User: The target is UPF0434 protein HYX02_03005 from Candidatus Woesearchaeota.

Target sequence: MPKNKQKNIEEPIPKDLFDILACPLCRGDLEYTKDKKGLICAGCGAKYPIEEGIPVLLPPKGKSLKYYQ

Starting minibinder: PPHLSAAERRARRRLFSREMRRVLRRMRRKIRRMRRAGASRKEVRAFKREIKEKIIMLIVIIYHSARAFERAAERLIAELG

All structures and binding effects discussed here are predicted by computation, not measured in a laboratory.

The first trial is R12A+R13D, in the binder's first helix. R12 rests against the target's I54, and R13 against its E52. What happens?

Reply: Predicted affinity falls sharply, and the starting design remains the current lead. No reliable bound arrangement emerges. Alanine probably gives up the contact with I54, while aspartate could repel E52, but the two effects cannot be separated here.

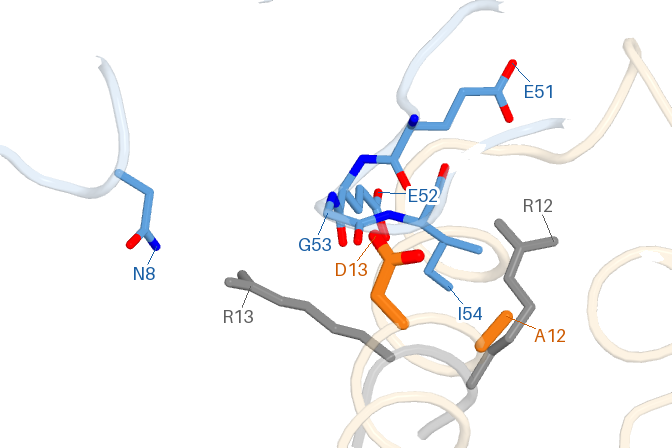
R12A+R13D is overlaid on the starting pose near target E52 and I54, with old side chains gray, new ones orange and target residues blue. Here and below, any dashes link polar atoms that lie close in one sampled model; a bond that most other predictions lack is treated as absent in the text.

User: In the second helix, Y63 hydrogen-bonds to the backbone of target I54 and lies against I54, P55 and V56. What does Y63Q do?

Reply: Predicted affinity rises, and this variant becomes the current lead. Q63 loses the hydrogen bond and touches target V56 and L58. A slimmer, flexible side chain may fit this loop more comfortably than the ring.

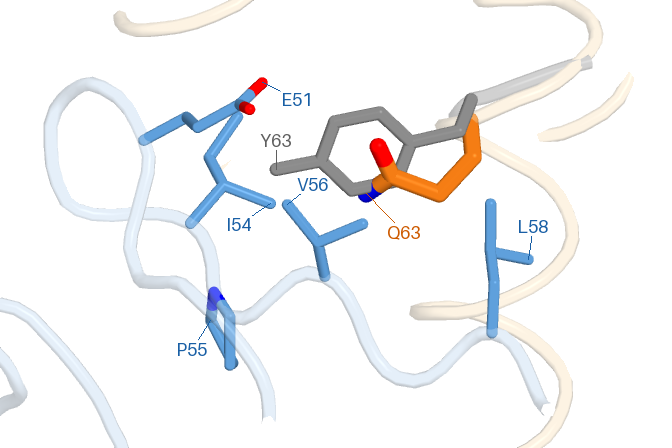
Y63Q is shown with target I54, P55, V56 and L58.

User: Binder R13 now forms a salt bridge with target E52, and F16 sits against target L17, I54 and P55. How does R13E+F16V fare?

Reply: The pair is predicted to be strongly deleterious, and the binder cannot be placed with confidence. Glutamate would face a like charge, and valine would cover less of the hydrophobic patch. Either could be responsible.

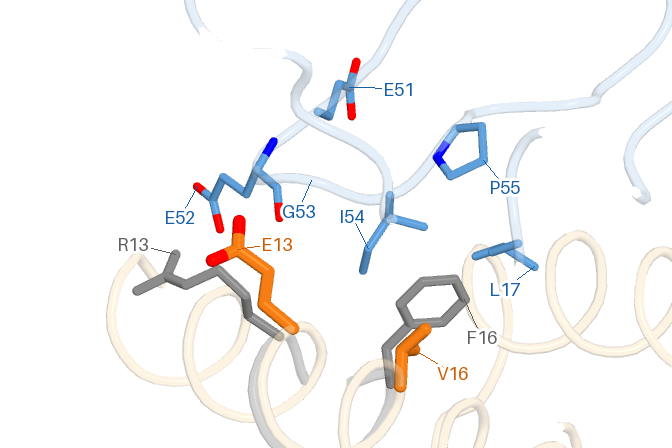
R13E+F16V is overlaid on the earlier pose beside target L17, E52, I54 and P55.

User: What about I56W? This second-helix isoleucine touches target A22 and Y67.

Reply: Predicted affinity falls. W56 instead meets target P24 and L57 and hydrogen-bonds to the L57 backbone. These new contacts apparently do not make up for losing the isoleucine's fit.

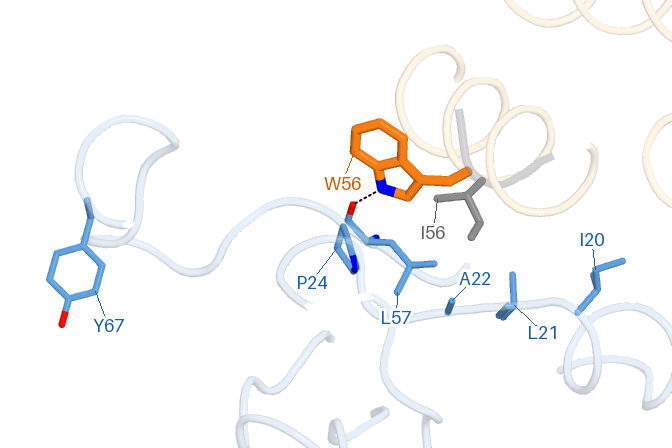
I56W is shown among target A22, P24, L57 and Y67.

User: And I56R, at that same spot beside target A22 and Y67?

Reply: This is also predicted to be deleterious, so I56 stays. Arginine finds no lasting contact with the target, perhaps because its charge is poorly suited to these largely nonpolar neighbors.

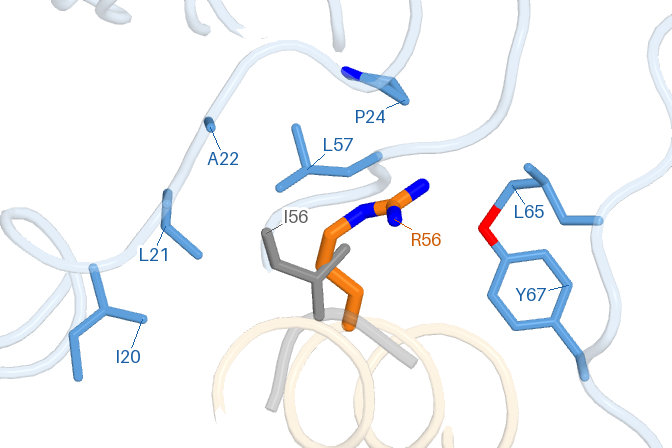
I56R is shown near target A22, P24, L57 and Y67.

User: One residue along, binder I55 leans on I20 in the target's helix. What follows from I55L?

Reply: Predicted affinity falls steeply. Leucine still touches I20, and binder M20 gains contact with target L17, but the salt bridge from binder R13 to target E52 disappears. The different branching may shift how the binder sits, so that even a conservative replacement has distant effects.

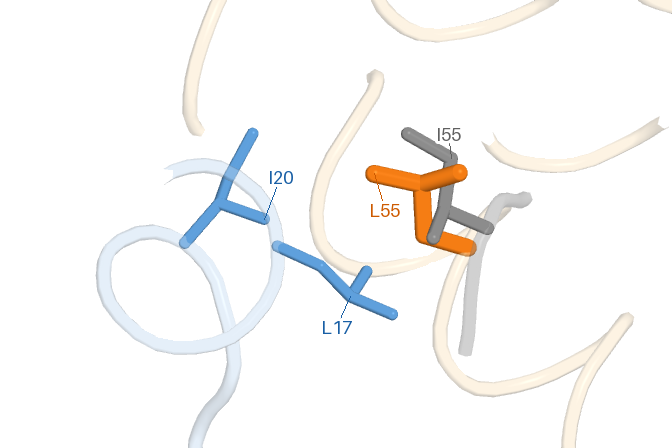
I55L is shown beside target L17 and I20.

User: What if I55Q replaces that same isoleucine against target I20?

Reply: It is predicted to be highly deleterious, leaving no dependable model of the complex. A polar amide is probably a poor partner for I20. Together with the leucine result, this suggests that both shape and hydrophobicity matter here.

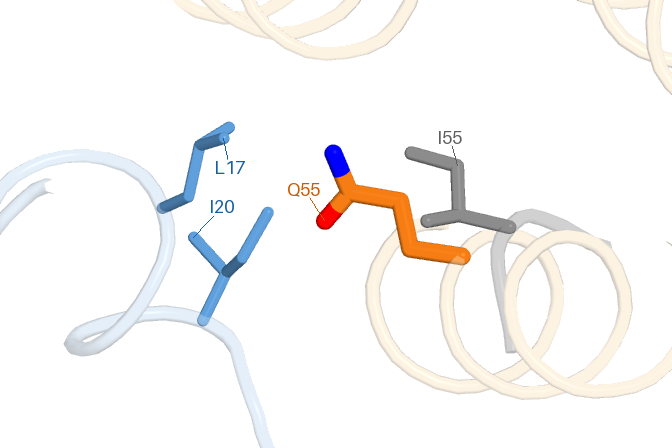
I55Q is shown with target L17 and I20.

User: F16W+I56F changes both interface helices. F16 contacts target L17, I54 and P55, while I56 contacts target A22 and Y67. What is the result?

Reply: Predicted affinity falls. W16 keeps those partners and adds a hydrogen bond to the backbone of target G53. F56 moves to target P24, L57, L65 and Y68, and binder I55 picks up target L17. The added contacts do not explain the decline, though it agrees with the other replacements of I56.

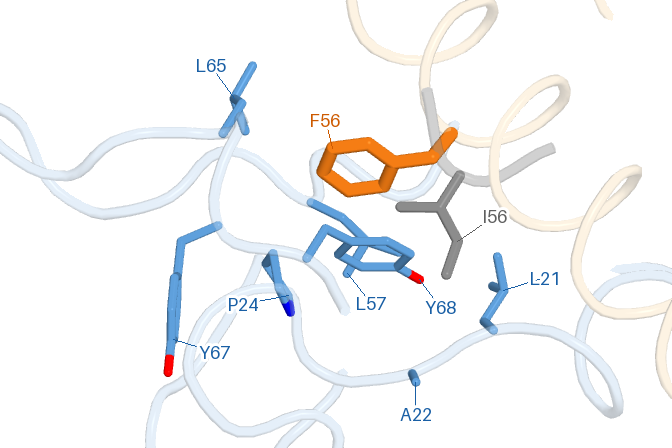
I56F is shown among target A22, P24, L57, L65 and Y68.

User: Binder R28 forms a salt bridge with target D16, and binder V60 touches target L65 and Y68. How does R28K+V60I do?

Reply: The pair is predicted to be beneficial and joins Y63Q in the current lead. K28 preserves the salt bridge, I60 settles against target L57, and binder E53 gains packing against target R27. The larger isoleucine may reach the hydrophobic loop better, but neither replacement is tested alone.

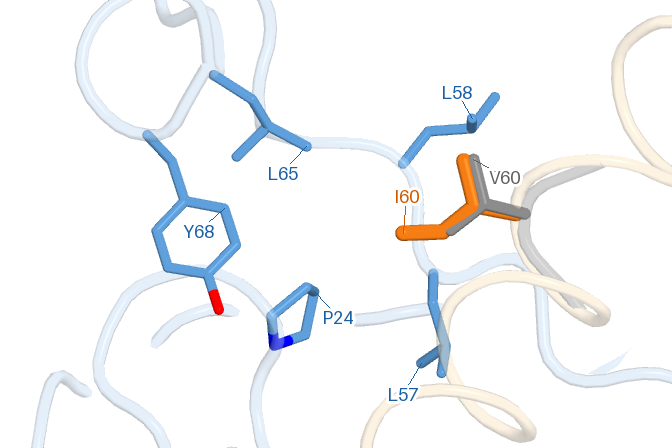
V60I is shown with target L57, L58, L65 and Y68.

User: In this design, L24 lies against target D16 and L17, and I56 against target A22. What does L24R+I56V bring?

Reply: A large fall in predicted affinity. R24 retains its neighbors and adds target I20, V56 shifts to target P24, and binder K52 reaches A22. A charge beside hydrophobic residues may be costly, as may a smaller side chain at 56, but the contacts do not settle which.

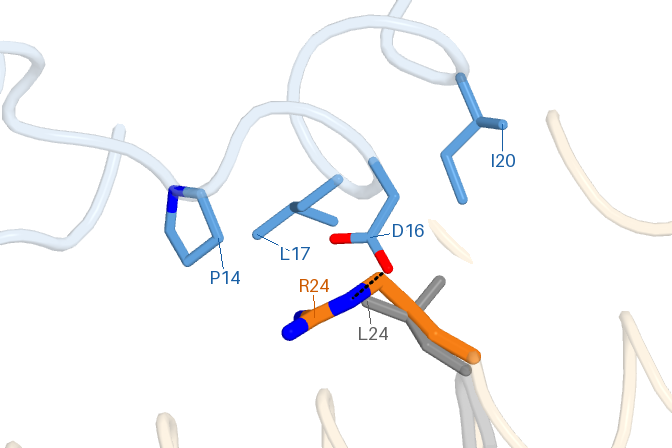
L24R is shown near target P14, D16, L17 and I20.

User: How about L24K+I62F? L24 again starts on target D16 and L17, and I62 touches target I54.

Reply: The combination is predicted to be deleterious. K24 touches target D16 and I20, hydrogen-bonds to the D16 backbone and forms a salt bridge with D19, while F62 stays on I54. Binder R21 takes over the D16 salt bridge from K28, and binder M27 and K52 both leave I20. That lost packing may outweigh the polar gains, although F62 could also contribute.

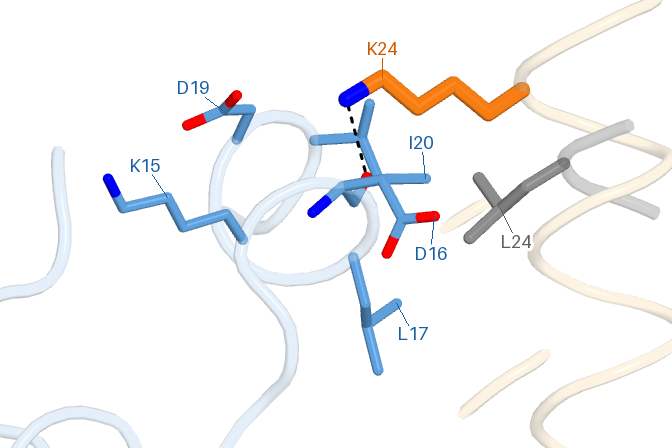
L24K is shown beside target D16, L17, D19 and I20.

User: A66, in the binder's third helix, has no persistent contact with the target. What does A66P do?

Reply: It is predicted to be neutral and is not carried forward. Proline also stays clear of the target. Binder M57 and I60 gain contacts with target Y68 and L65, respectively, while binder R9 loses its salt bridge to E52 and binder E53 its packing on R27. Proline often disrupts helices, but may be tolerated here because it lies outside the interface.

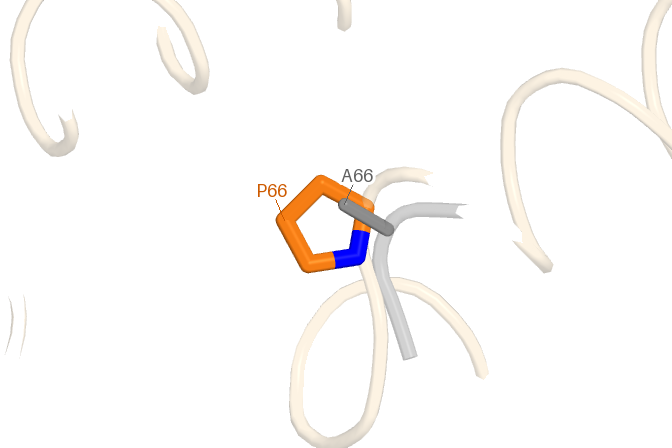
A66P is shown with no target residue near enough to draw.

User: Binder R12 now only grazes target E51 and I54, and binder M27 rests on target I20. What happens with R12H+M27V?

Reply: Predicted affinity falls. H12 just brushes I54, V27 has no stable target contact, and binder R9 loses its salt bridge with target E52. Valine may be too short to reach I20, though the histidine could share responsibility.

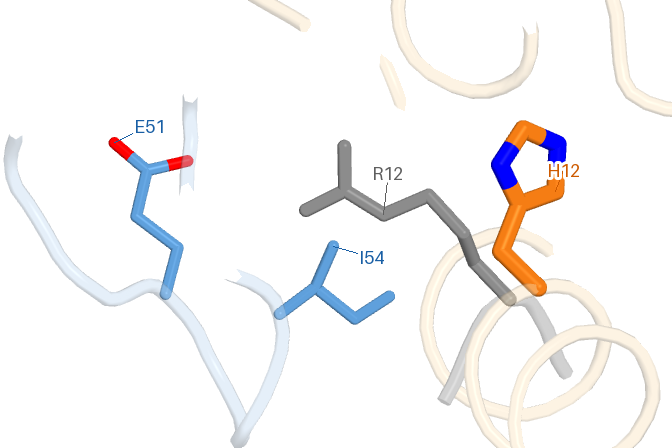
R12H is shown with target E51 and I54.

User: Binder I59 sits on target P55 and L57, and Q63 on target V56 and L58. What is the effect of I59T+Q63L?

Reply: It is predicted to be strongly deleterious. L63 keeps the same partners, but T59 makes only glancing contact with target L21, I54, P55 and L57. Weaker hydrophobic packing by the smaller, polar threonine is a plausible cause, although this trial does not isolate it.

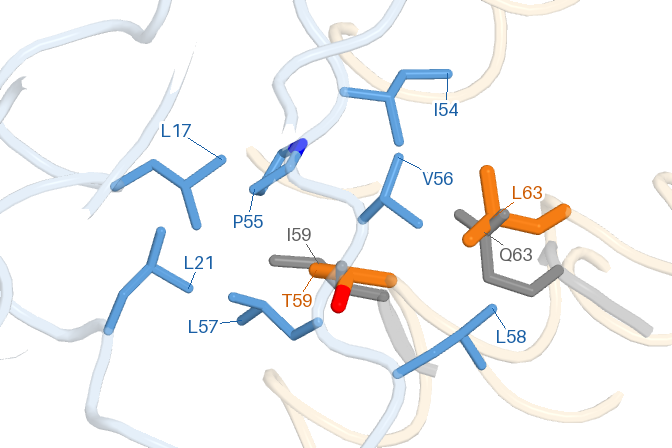
I59T+Q63L is shown against target L21, P55, V56, L57 and L58.

User: K52, in the second helix, lies against target I20. How does K52Y fare?

Reply: Predicted affinity falls a long way. Tyrosine still touches I20, but binder E53, I56 and I60 lose their packing against target R27, A22 and L57, respectively. The rigid ring may push this stretch of helix out of position.

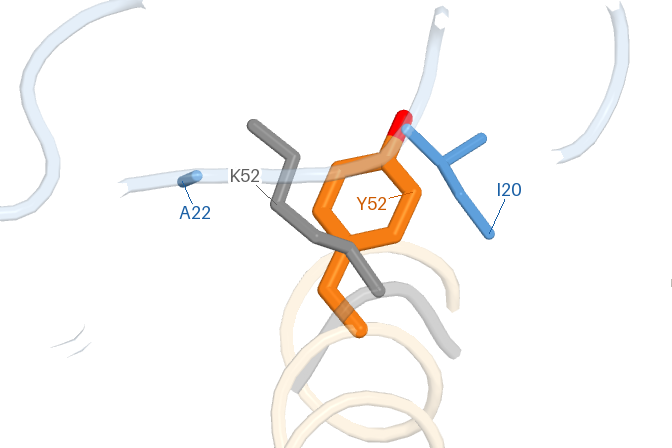
K52Y is shown beside target I20 and A22.

User: What does I56W do in the current lead, which now carries R28K+V60I? Here I56 touches target A22.

Reply: This time it is predicted to be severely deleterious. W56 contacts target P24, L57 and Y68 and again hydrogen-bonds to the L57 backbone. However, binder I60 loses L57, and binder Q63 loses target L58. Tryptophan seems to make its contacts at its neighbors' expense.

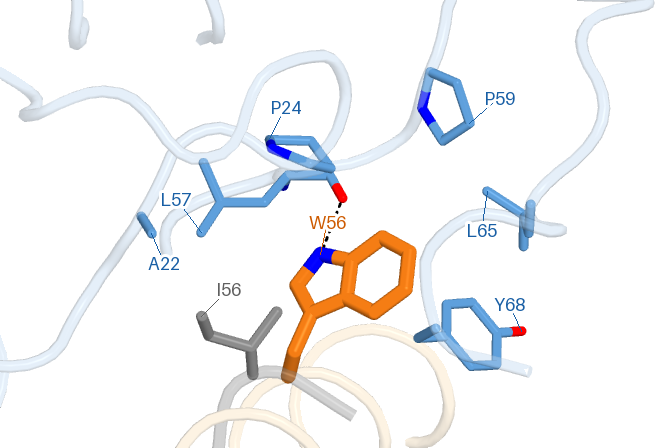
I56W is shown among target A22, P24, L57 and Y68.

User: And K52R, replacing the lysine that lies against target I20?

Reply: Predicted affinity rises, and K52R enters the current lead. Arginine touches target I20 and A22 and hydrogen-bonds to the I20 backbone. Binder M20 gains target L17 and binder I59 gains target L21, although I56 leaves A22. Arginine probably suits the site because it keeps a flexible, positively charged side chain while offering more ways to donate a hydrogen bond.

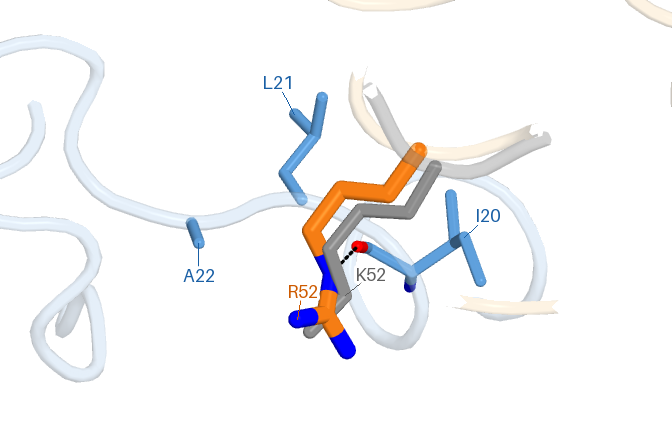
K52R is shown with target I20, L21 and A22.

User: Back in the first helix, F16 covers target L17 and I54. What comes of F16D?

Reply: Predicted affinity falls drastically, with no trustworthy placement of the binder. A small, charged aspartate probably cannot stand in for a ring on this hydrophobic patch.

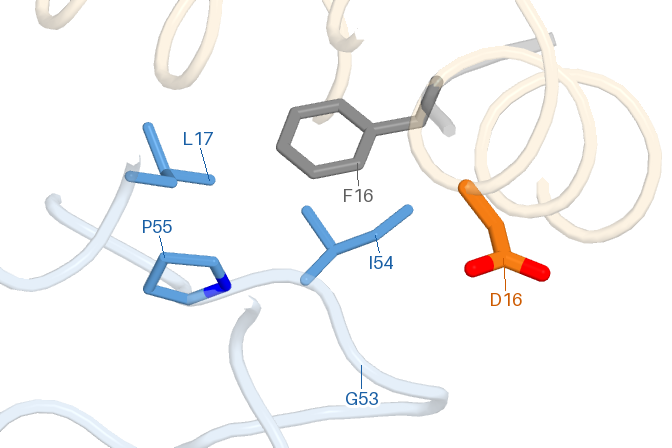
F16D is overlaid on the earlier pose near target L17, G53, I54 and P55.

User: Binder R52 touches target I20 and A22 and hydrogen-bonds to the I20 backbone. What about R52F?

Reply: The replacement is predicted to be highly deleterious, so R52 stays. Phenylalanine contacts target L21 and A22 but cannot make the side-chain hydrogen bond. Binder I59 loses target L21 and L57, binder R13 loses its salt bridge to E52, and binder R49 comes close to the like-charged target R27. As with tyrosine, a ring here appears to unsettle the wider interface.

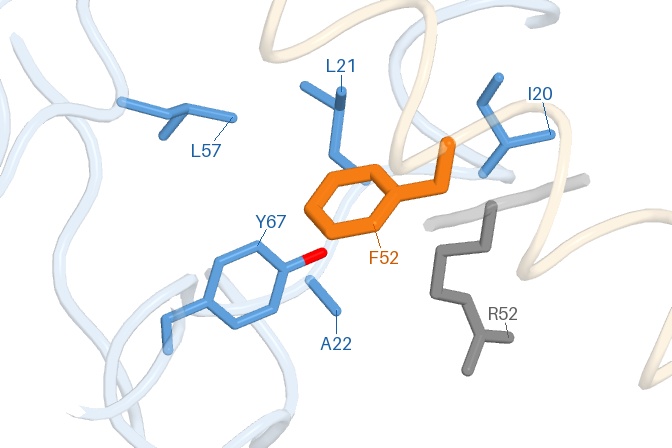
R52F is shown near target I20, L21, A22 and L57.

User: Which design ranks best overall, and what does this target want from a binder?

Reply: The best carries R28K+K52R+V60I+Y63Q. Its predicted affinity is far above that of the starting design, and its interface is modelled with confidence.

Final sequence: PPHLSAAERRARRRLFSREMRRVLRRMKRKIRRMRRAGASRKEVRAFKREIREKIIMLIIIIQHSARAFERAAERLIAELG

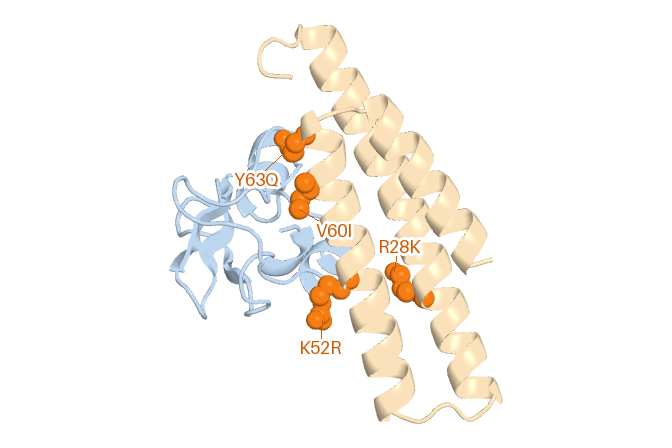
The whole final complex is shown with the target pale blue, the binder pale orange and the side chains of R28K+K52R+V60I+Y63Q as orange spheres.

The predictions favor closely fitted hydrophobic side chains over the target's helix at L17 and I20 and its loop from I54 to L58. On the binder, that means an aromatic F16 and isoleucines at 55 and 56. L24, M27, I59, I60 and I62 extend this surface, though the evidence for them comes from paired replacements.

Around that core, the models favor arginine at 52 to reach the backbone of target I20, and glutamine over tyrosine at 63. They also retain complementary charges, with binder R9 and R13 facing target E52, binder K28 facing target D16, and binder E53 facing target R27.

The predictions argue against polar or charged side chains at 16, 55 and 56, aromatic rings at 52 or 56, and even leucine at 55. Acidic residues at 13 and basic ones at 24 also look unfavorable, though they appear only in pairs. New contacts at one position are best judged by what happens to the rest of the interface.